The target is a helix-turn-helix transcriptional regulator from Aromatoleum, possibly a single domain of it, and the binder is an antibody Fv.

Target sequence: MDTAMHEAATSKVITLSPQAEAAIVFWSAPMDSMHTAQTVCAVTGMAFNTLTNWRSQGEGPKSVRRGGRAYYRKSDVLAWMQGE

Starting design: VH: EVQLVQSGAEVKKPGESLRISCKGSGYTFTFYSLEWVRQMPGKGLEWMGDIYPRSGLTNYSPSFQGHVTISADKSISTAYLQWSSLKASDTAMYYCARLGISEGYGLAYWGQGTLVTVSS VL: DIVMTQTPLSLPVTPGEPASISCKSSQSLYSEDFELNLLTWYLQKPGQSPQLLIYWGSDRASGVPDRFSGSGSGTDFTLKISRVEAEDVGVYYCQNRLGTPLTFGQGTKLEIK

A model of the two together, with the target as the first chain:
Amino acid sequence: MDTAMHEAATSKVITLSPQAEAAIVFWSAPMDSMHTAQTVCAVTGMAFNTLTNWRSQGEGPKSVRRGGRAYYRKSDVLAWMQGE
Amino acid sequence: EVQLVQSGAEVKKPGESLRISCKGSGYTFTFYSLEWVRQMPGKGLEWMGDIYPRSGLTNYSPSFQGHVTISADKSISTAYLQWSSLKASDTAMYYCARLGISEGYGLAYWGQGTLVTVSS
Amino acid sequence: DIVMTQTPLSLPVTPGEPASISCKSSQSLYSEDFELNLLTWYLQKPGQSPQLLIYWGSDRASGVPDRFSGSGSGTDFTLKISRVEAEDVGVYYCQNRLGTPLTFGQGTKLEIK
Repeated sequence: MDTAMHEAATSKVITLSPQAEAAIVFWSAPMDSMHTAQTVCAVTGMAFNTLTNWRSQGEGPKSVRRGGRAYYRKSDVLAWMQGE
Repeated sequence: EVQLVQSGAEVKKPGESLRISCKGSGYTFTFYSLEWVRQMPGKGLEWMGDIYPRSGLTNYSPSFQGHVTISADKSISTAYLQWSSLKASDTAMYYCARLGISEGYGLAYWGQGTLVTVSS
Repeated sequence: DIVMTQTPLSLPVTPGEPASISCKSSQSLYSEDFELNLLTWYLQKPGQSPQLLIYWGSDRASGVPDRFSGSGSGTDFTLKISRVEAEDVGVYYCQNRLGTPLTFGQGTKLEIK
């Protein structure tokens, strides 16, 4: 399934990290929903620096910026995960 | 449980090539970044670079860019660190490490280390 | 490159007493994208691989005793041990996780005196 949910299920009995909660929200959200870089890392297992470096190089999931933050559409994240 | 098992100690001469390995188990290998860290004898930790095995994309510390190659073979859940021409200054302990998503994306899982000795 | 500077480099401590380690970065480690200070702390016990202690400047990793605490933000971070135990001996490292290269501090060797 997703990386953060798998890690939470295998390592702890009942405690969900903020990352696992973000992943749960992501998977239950509509395909056109917008998500933070932190949520994208939780779903994909990328390190934070990897996502930000790739964005600056035109790699990784498509993003839009608003202020000092990048946002990612669920459908774009999924397309990227499948090798689009 | 998550485990990172590294290849055994190596004794080499300057100018020789070498590839050491880090095999991940207990998790989906392609979903997590894996990083390499050097520790020279009696010295501190040095970040060398990382790889995201799903895409194969890498980042290198400028200190190691062009001197080492980081790669992965997804089919056997294994990452590699490779030198085409070793130097005596490459004598060190080399660790692989994987981030822990529920541990703030810090390096929560570490291999046992591979000691590389390069001497005449 | 972000330079990470630890002080002190050597820290002899009497068992049962507190210890404090400073880590300063050459630039802020606060990430607007993640709204977090991307600073981690590790302990390397003698003869062992490093182990994660603190992430995001202040959050304890799983299994880390609550006598360990992290604080600080931006460029100034502190790791504290409220009562040092013999098993706490080793070298402590801070690490920048904001940007490549993901540099470590020089290390602080904690010893029982």

Heavy- and light-chain residues carry the prefixes H: and L: and are numbered sequentially along each chain; unprefixed residues belong to the target. The site is largely helical, centered on A37 to R55 with a loop at G45 to A47, and extends to Q19, R69, W80 and M81. Every structure and every effect on binding here comes from computation, not measurement. Each variant is built on and compared with the baseline, the best design so far.

H:Y105→S, in CDR-H3, is predicted to destabilize the complex. The tyrosine lies against C41 and F48 and hydrogen-bonds to the backbone of C41 and A42, whereas the serine variant cannot be placed reliably on the target. Serine is probably too small to cover this helical surface. The starting design remains the baseline.

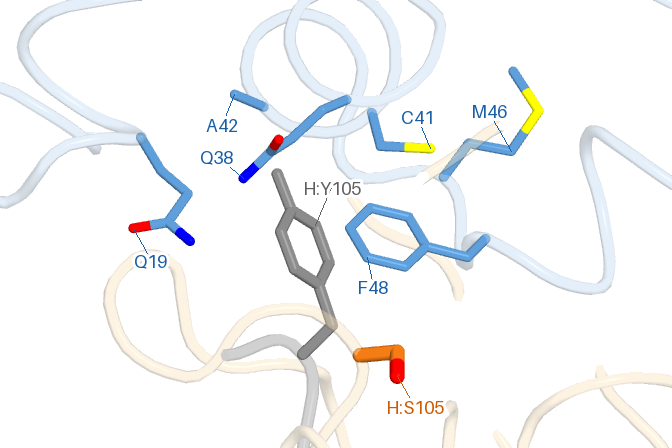
H:Y105→S near C41, A42 and F48, with the old side chain gray, the new one orange and target residues blue. Throughout, dashed lines are the polar contacts of just the one model drawn; the text follows the consensus of the predictions, so the two can differ.

H:S102→M, also in CDR-H3, leaves predicted stability about the same. Serine only grazes E7, S17 and Q19, while the longer methionine rests on S17. H:Y52 gains contact with T44, but H:I101 leaves G45, and the hydrogen bonds from H:Y105 to C41 and L:D33 to R69 disappear. Gains and losses may cancel, and the substitution is not kept.

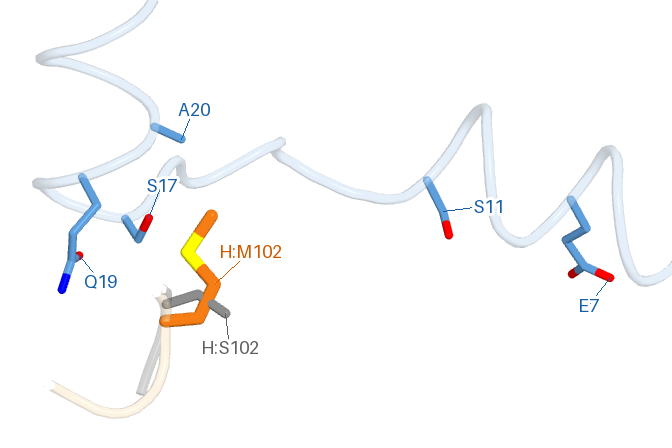
H:S102→M beside E7, S17 and Q19.

The CDR-H3 pair H:L99→R/H:G104→D is predicted to destabilize the complex and is dropped. In the baseline, leucine sits against A47 and glycine just brushes Q19; the variant has no dependable binding geometry. A charge next to nonpolar A47 could be costly, as could losing glycine's flexibility, but the effects cannot be separated.

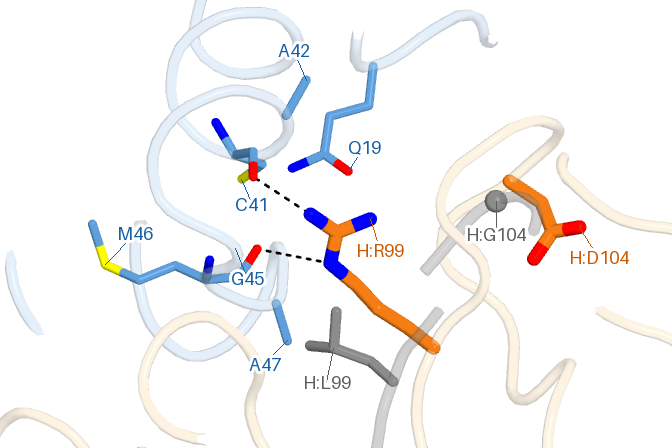
H:L99→R/H:G104→D with Q19, G45, M46 and A47.

With L:E32→L, in CDR-L1, the complex is predicted to be about as stable as before. Glutamate hardly reaches R69. The leucine's backbone hydrogen-bonds to it, but neighboring L:D33 loses its own backbone bond to R69, so this looks like an exchange. H:S33 also gains a bond to the A47 backbone, without evident benefit. The baseline stands.

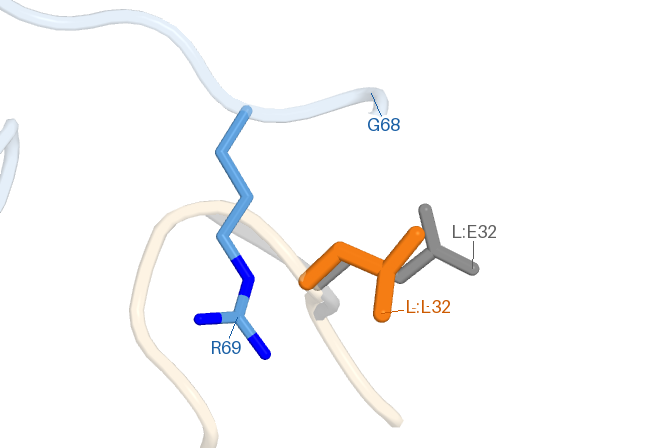
L:E32→L next to G68 and R69.

H:F31→W, in CDR-H1, is predicted to be roughly neutral. Phenylalanine touches T3, while the larger indole spreads over M1, D2 and T3, and the residue's backbone hydrogen-bonds to T3. H:Y52 again picks up T44. Chain ends are often mobile, so covering more of this one may be worth little. Phenylalanine is retained.

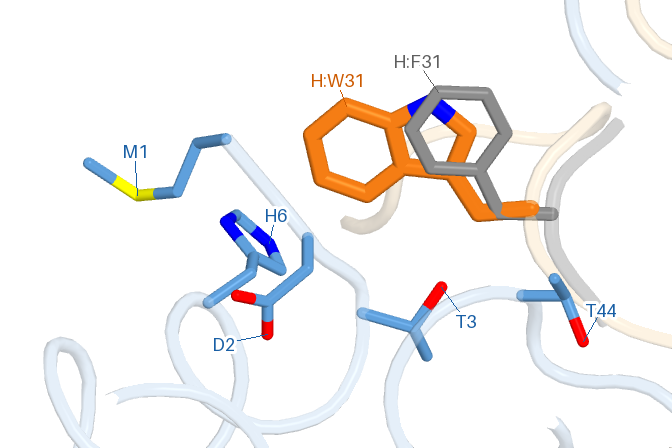
H:F31→W alongside M1, D2 and T3.

H:Y105→F is predicted to stabilize the complex and becomes the baseline. Removing the hydroxyl gives up the hydrogen bonds to C41 and A42, and the ring now lies on those residues rather than on C41 and F48. Elsewhere, H:S33 bonds to the A47 backbone, H:N59 bonds to T50 and H:Y52 meets T44, while H:I101 loses G45. Taken with the serine result, this suggests that the ring is what matters. The hydroxyl may not repay the cost of shedding its water.

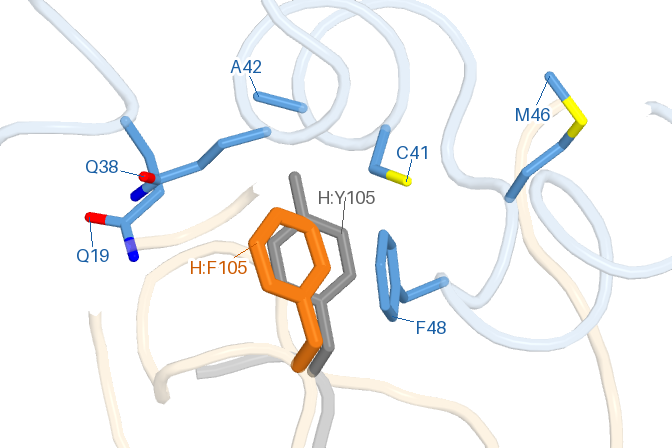
H:Y105→F among Q38, C41, A42 and F48.

In CDR-H2, H:L57→Y makes no appreciable difference to predicted stability. Leucine already contacts W54; tyrosine keeps that contact, reaches T50 and hydrogen-bonds to Q57. H:R54 also meets E84, and H:S55 meets W54. The contacts do not explain why this broader interface brings no gain, and leucine stays.

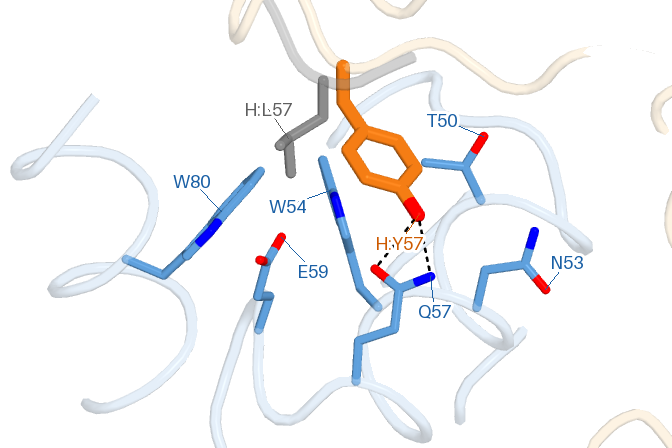
H:L57→Y with T50, W54 and Q57.

H:S102→L/L:T100→Y, spanning CDR-H3 and CDR-L3, is predicted to destabilize the complex strongly. In the baseline, H:S102 skims S17 and Q19 while L:T100 hydrogen-bonds to N49. No trustworthy arrangement emerges for the variant, which is discarded. Since H:S102 tolerates methionine, a bulky ring replacing the small polar threonine is the likelier cause, though neither substitution is tested alone.

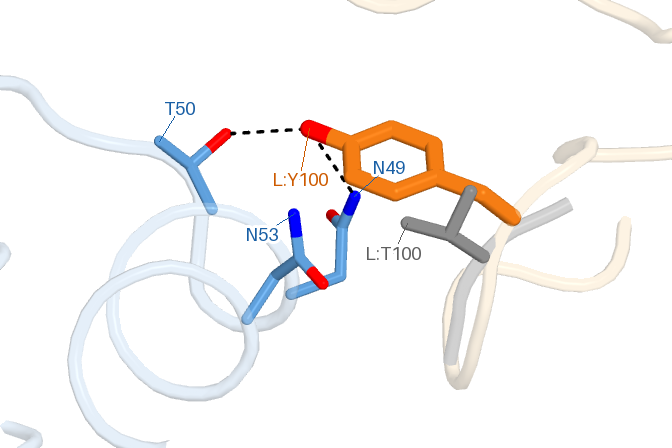
L:T100→Y near N49, T50 and N53.

The CDR-L1 pair L:S31→L/L:F34→Y is predicted to destabilize the complex severely. L:S31 lies at the fringe of F48, and L:F34 rests against Q38 and F48. The variant's placement is too uncertain to give contacts. Both substitutions add bulk near F48, so crowding is plausible, as is an unsatisfied buried hydroxyl. Neither can be singled out, and neither is kept.

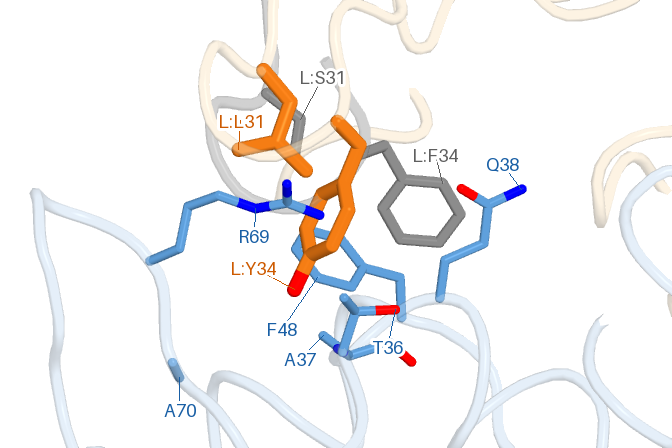
L:S31→L/L:F34→Y laid onto the earlier design's pose, with A37, Q38 and F48.

For H:R54→K/H:F105→K, in CDR-H2 and CDR-H3, the prediction is a large destabilization. Arginine lies along M81 and hydrogen-bonds to its backbone, and phenylalanine covers C41 and A42; with the lysines, no clear binding mode appears. Trading the ring for a flexible, charged chain fits the apparent need for an aromatic there, although losing the arginine may contribute. The baseline is unchanged.

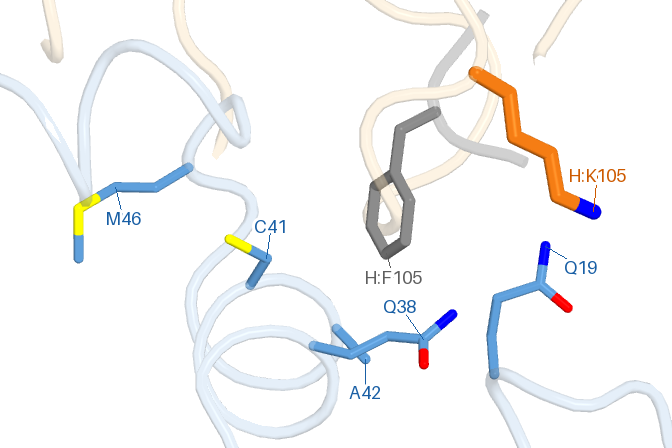
H:F105→K beside Q38, C41 and A42.

H:G104→S is predicted to destabilize the complex sharply and is set aside. This CDR-H3 glycine has no persistent target contact, and the variant cannot be positioned with confidence, so contacts offer no explanation. Glycine permits backbone angles that other residues disfavor, and the loop may need them to present H:F105. That would also fit the earlier variant containing H:G104→D.

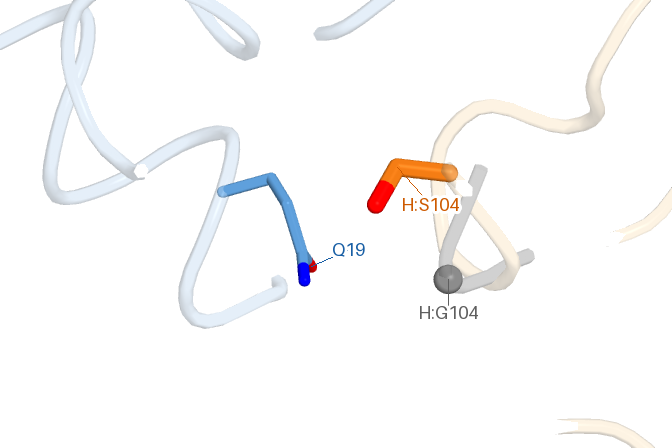
H:G104→S with Q19.

In CDR-H2, H:N59→R is predicted to destabilize the complex greatly. The short asparagine amide hydrogen-bonds to T50 and N53, whereas the arginine variant yields no reliable model of the interface. A long, positively charged side chain probably cannot reproduce that close polar fit against the helix. Asparagine stays.

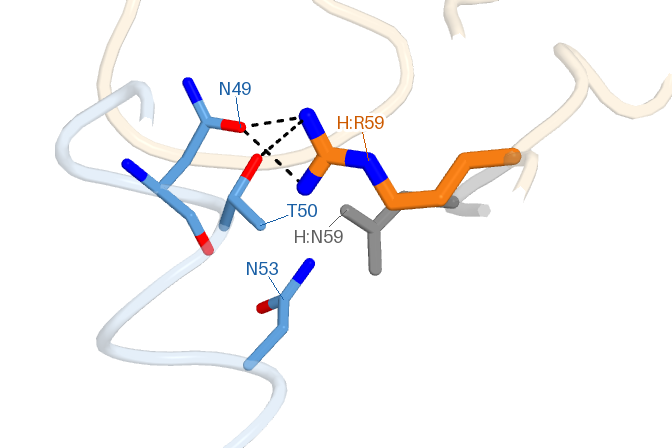
H:N59→R facing N49, T50 and N53.

H:F31→R is predicted to stabilize the complex. In the current baseline, phenylalanine engages the target through a backbone-to-backbone hydrogen bond with G45. Arginine instead lies along D2 and T3, hydrogen-bonding to T3 and to the backbone of M1 and D2. Because tryptophan covers the same region without benefit, albeit on an earlier baseline, the gain plausibly comes from flexible side-chain hydrogen-bond donors. The substitution is carried forward.

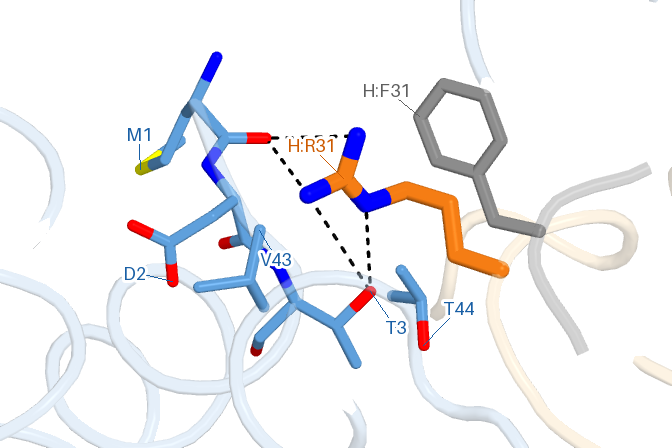
H:F31→R with M1, D2, T3, V43 and T44.

H:Y32→T/L:E35→Q, in CDR-H1 and CDR-L1, is predicted to stabilize the complex, and both substitutions join the baseline. Tyrosine touches T3, while the smaller threonine settles on G45 and hydrogen-bonds to its backbone. Glutamine stays against R69, replacing glutamate's salt bridge with a neutral hydrogen bond. Around them, H:R31 bonds to the A42 backbone, H:S55 meets W80 and the L:D33 backbone bonds to R69. Meanwhile, H:S33 loses its bonds to G45 and A47, and H:I101 leaves A42. CDR-H1 may now sit better against the center of the site, but the credit belongs to the pair.

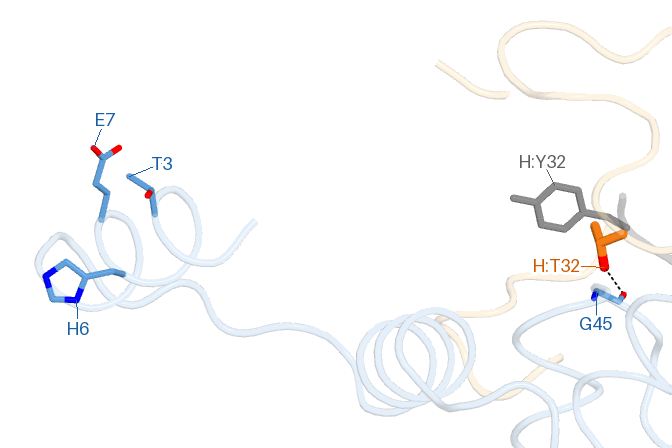
H:Y32→T near T3, E7 and G45.

H:T58→Y, in CDR-H2, is predicted to stabilize the complex and is kept. Threonine makes only glancing contact with W54. Tyrosine lies against it and hydrogen-bonds to it through its own backbone, while H:F105 regains contact with A42. The larger aromatic residue probably helps seat this edge of the loop against the tryptophan.

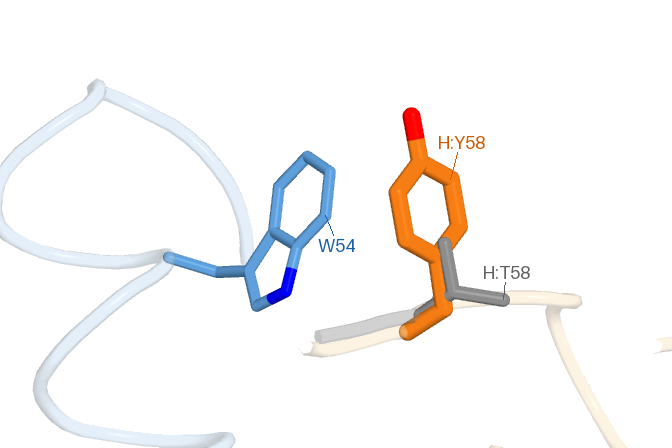
H:T58→Y beside W54.

This variant is the best overall. It carries H:F31→R/H:Y32→T/H:T58→Y/H:Y105→F/L:E35→Q and is predicted to form a far more stable complex than the starting design, with a confidently modelled interface.

Final design: VH: EVQLVQSGAEVKKPGESLRISCKGSGYTFTRTSLEWVRQMPGKGLEWMGDIYPRSGLYNYSPSFQGHVTISADKSISTAYLQWSSLKASDTAMYYCARLGISEGFGLAYWGQGTLVTVSS VL: DIVMTQTPLSLPVTPGEPASISCKSSQSLYSEDFQLNLLTWYLQKPGQSPQLLIYWGSDRASGVPDRFSGSGSGTDFTLKISRVEAEDVGVYYCQNRLGTPLTFGQGTKLEIK

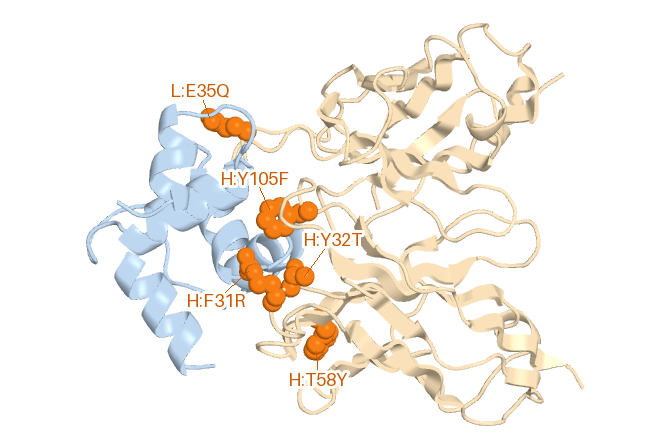
The whole final complex, with the target pale blue, the binder pale orange and side chains that differ from the start as orange spheres.

Against this target, the predictions favor aromatic side chains on the helical surfaces: H:F105 on C41, A42 and F48, preferably without a hydroxyl, and H:Y58 at W54. The modelled interface also rests on L:F34 around Q38 and F48, and on two positions never varied, H:Y52 across T44 to M46 and W80, and L:D33 in a salt bridge with R55.

Between these patches, they favor compact polar residues, with H:N59 and L:T100 bonding to N49, T50 and N53. Exposed target backbone appears to suit hydrogen-bond donors: H:R31 ends up at A42 and V43, H:R54 at M81, and H:T32, favored together with L:Q35, at G45.

The predictions argue against replacing H:G104, putting a small or charged residue in place of H:F105, or lengthening H:N59 to arginine. Less certainly, since the evidence comes from pairs, they disfavor charge at H:L99 and extra bulk at L:S31, L:F34 or L:T100. Simply touching more of the target, as H:W31, H:Y57 and H:M102 do, brings no predicted gain.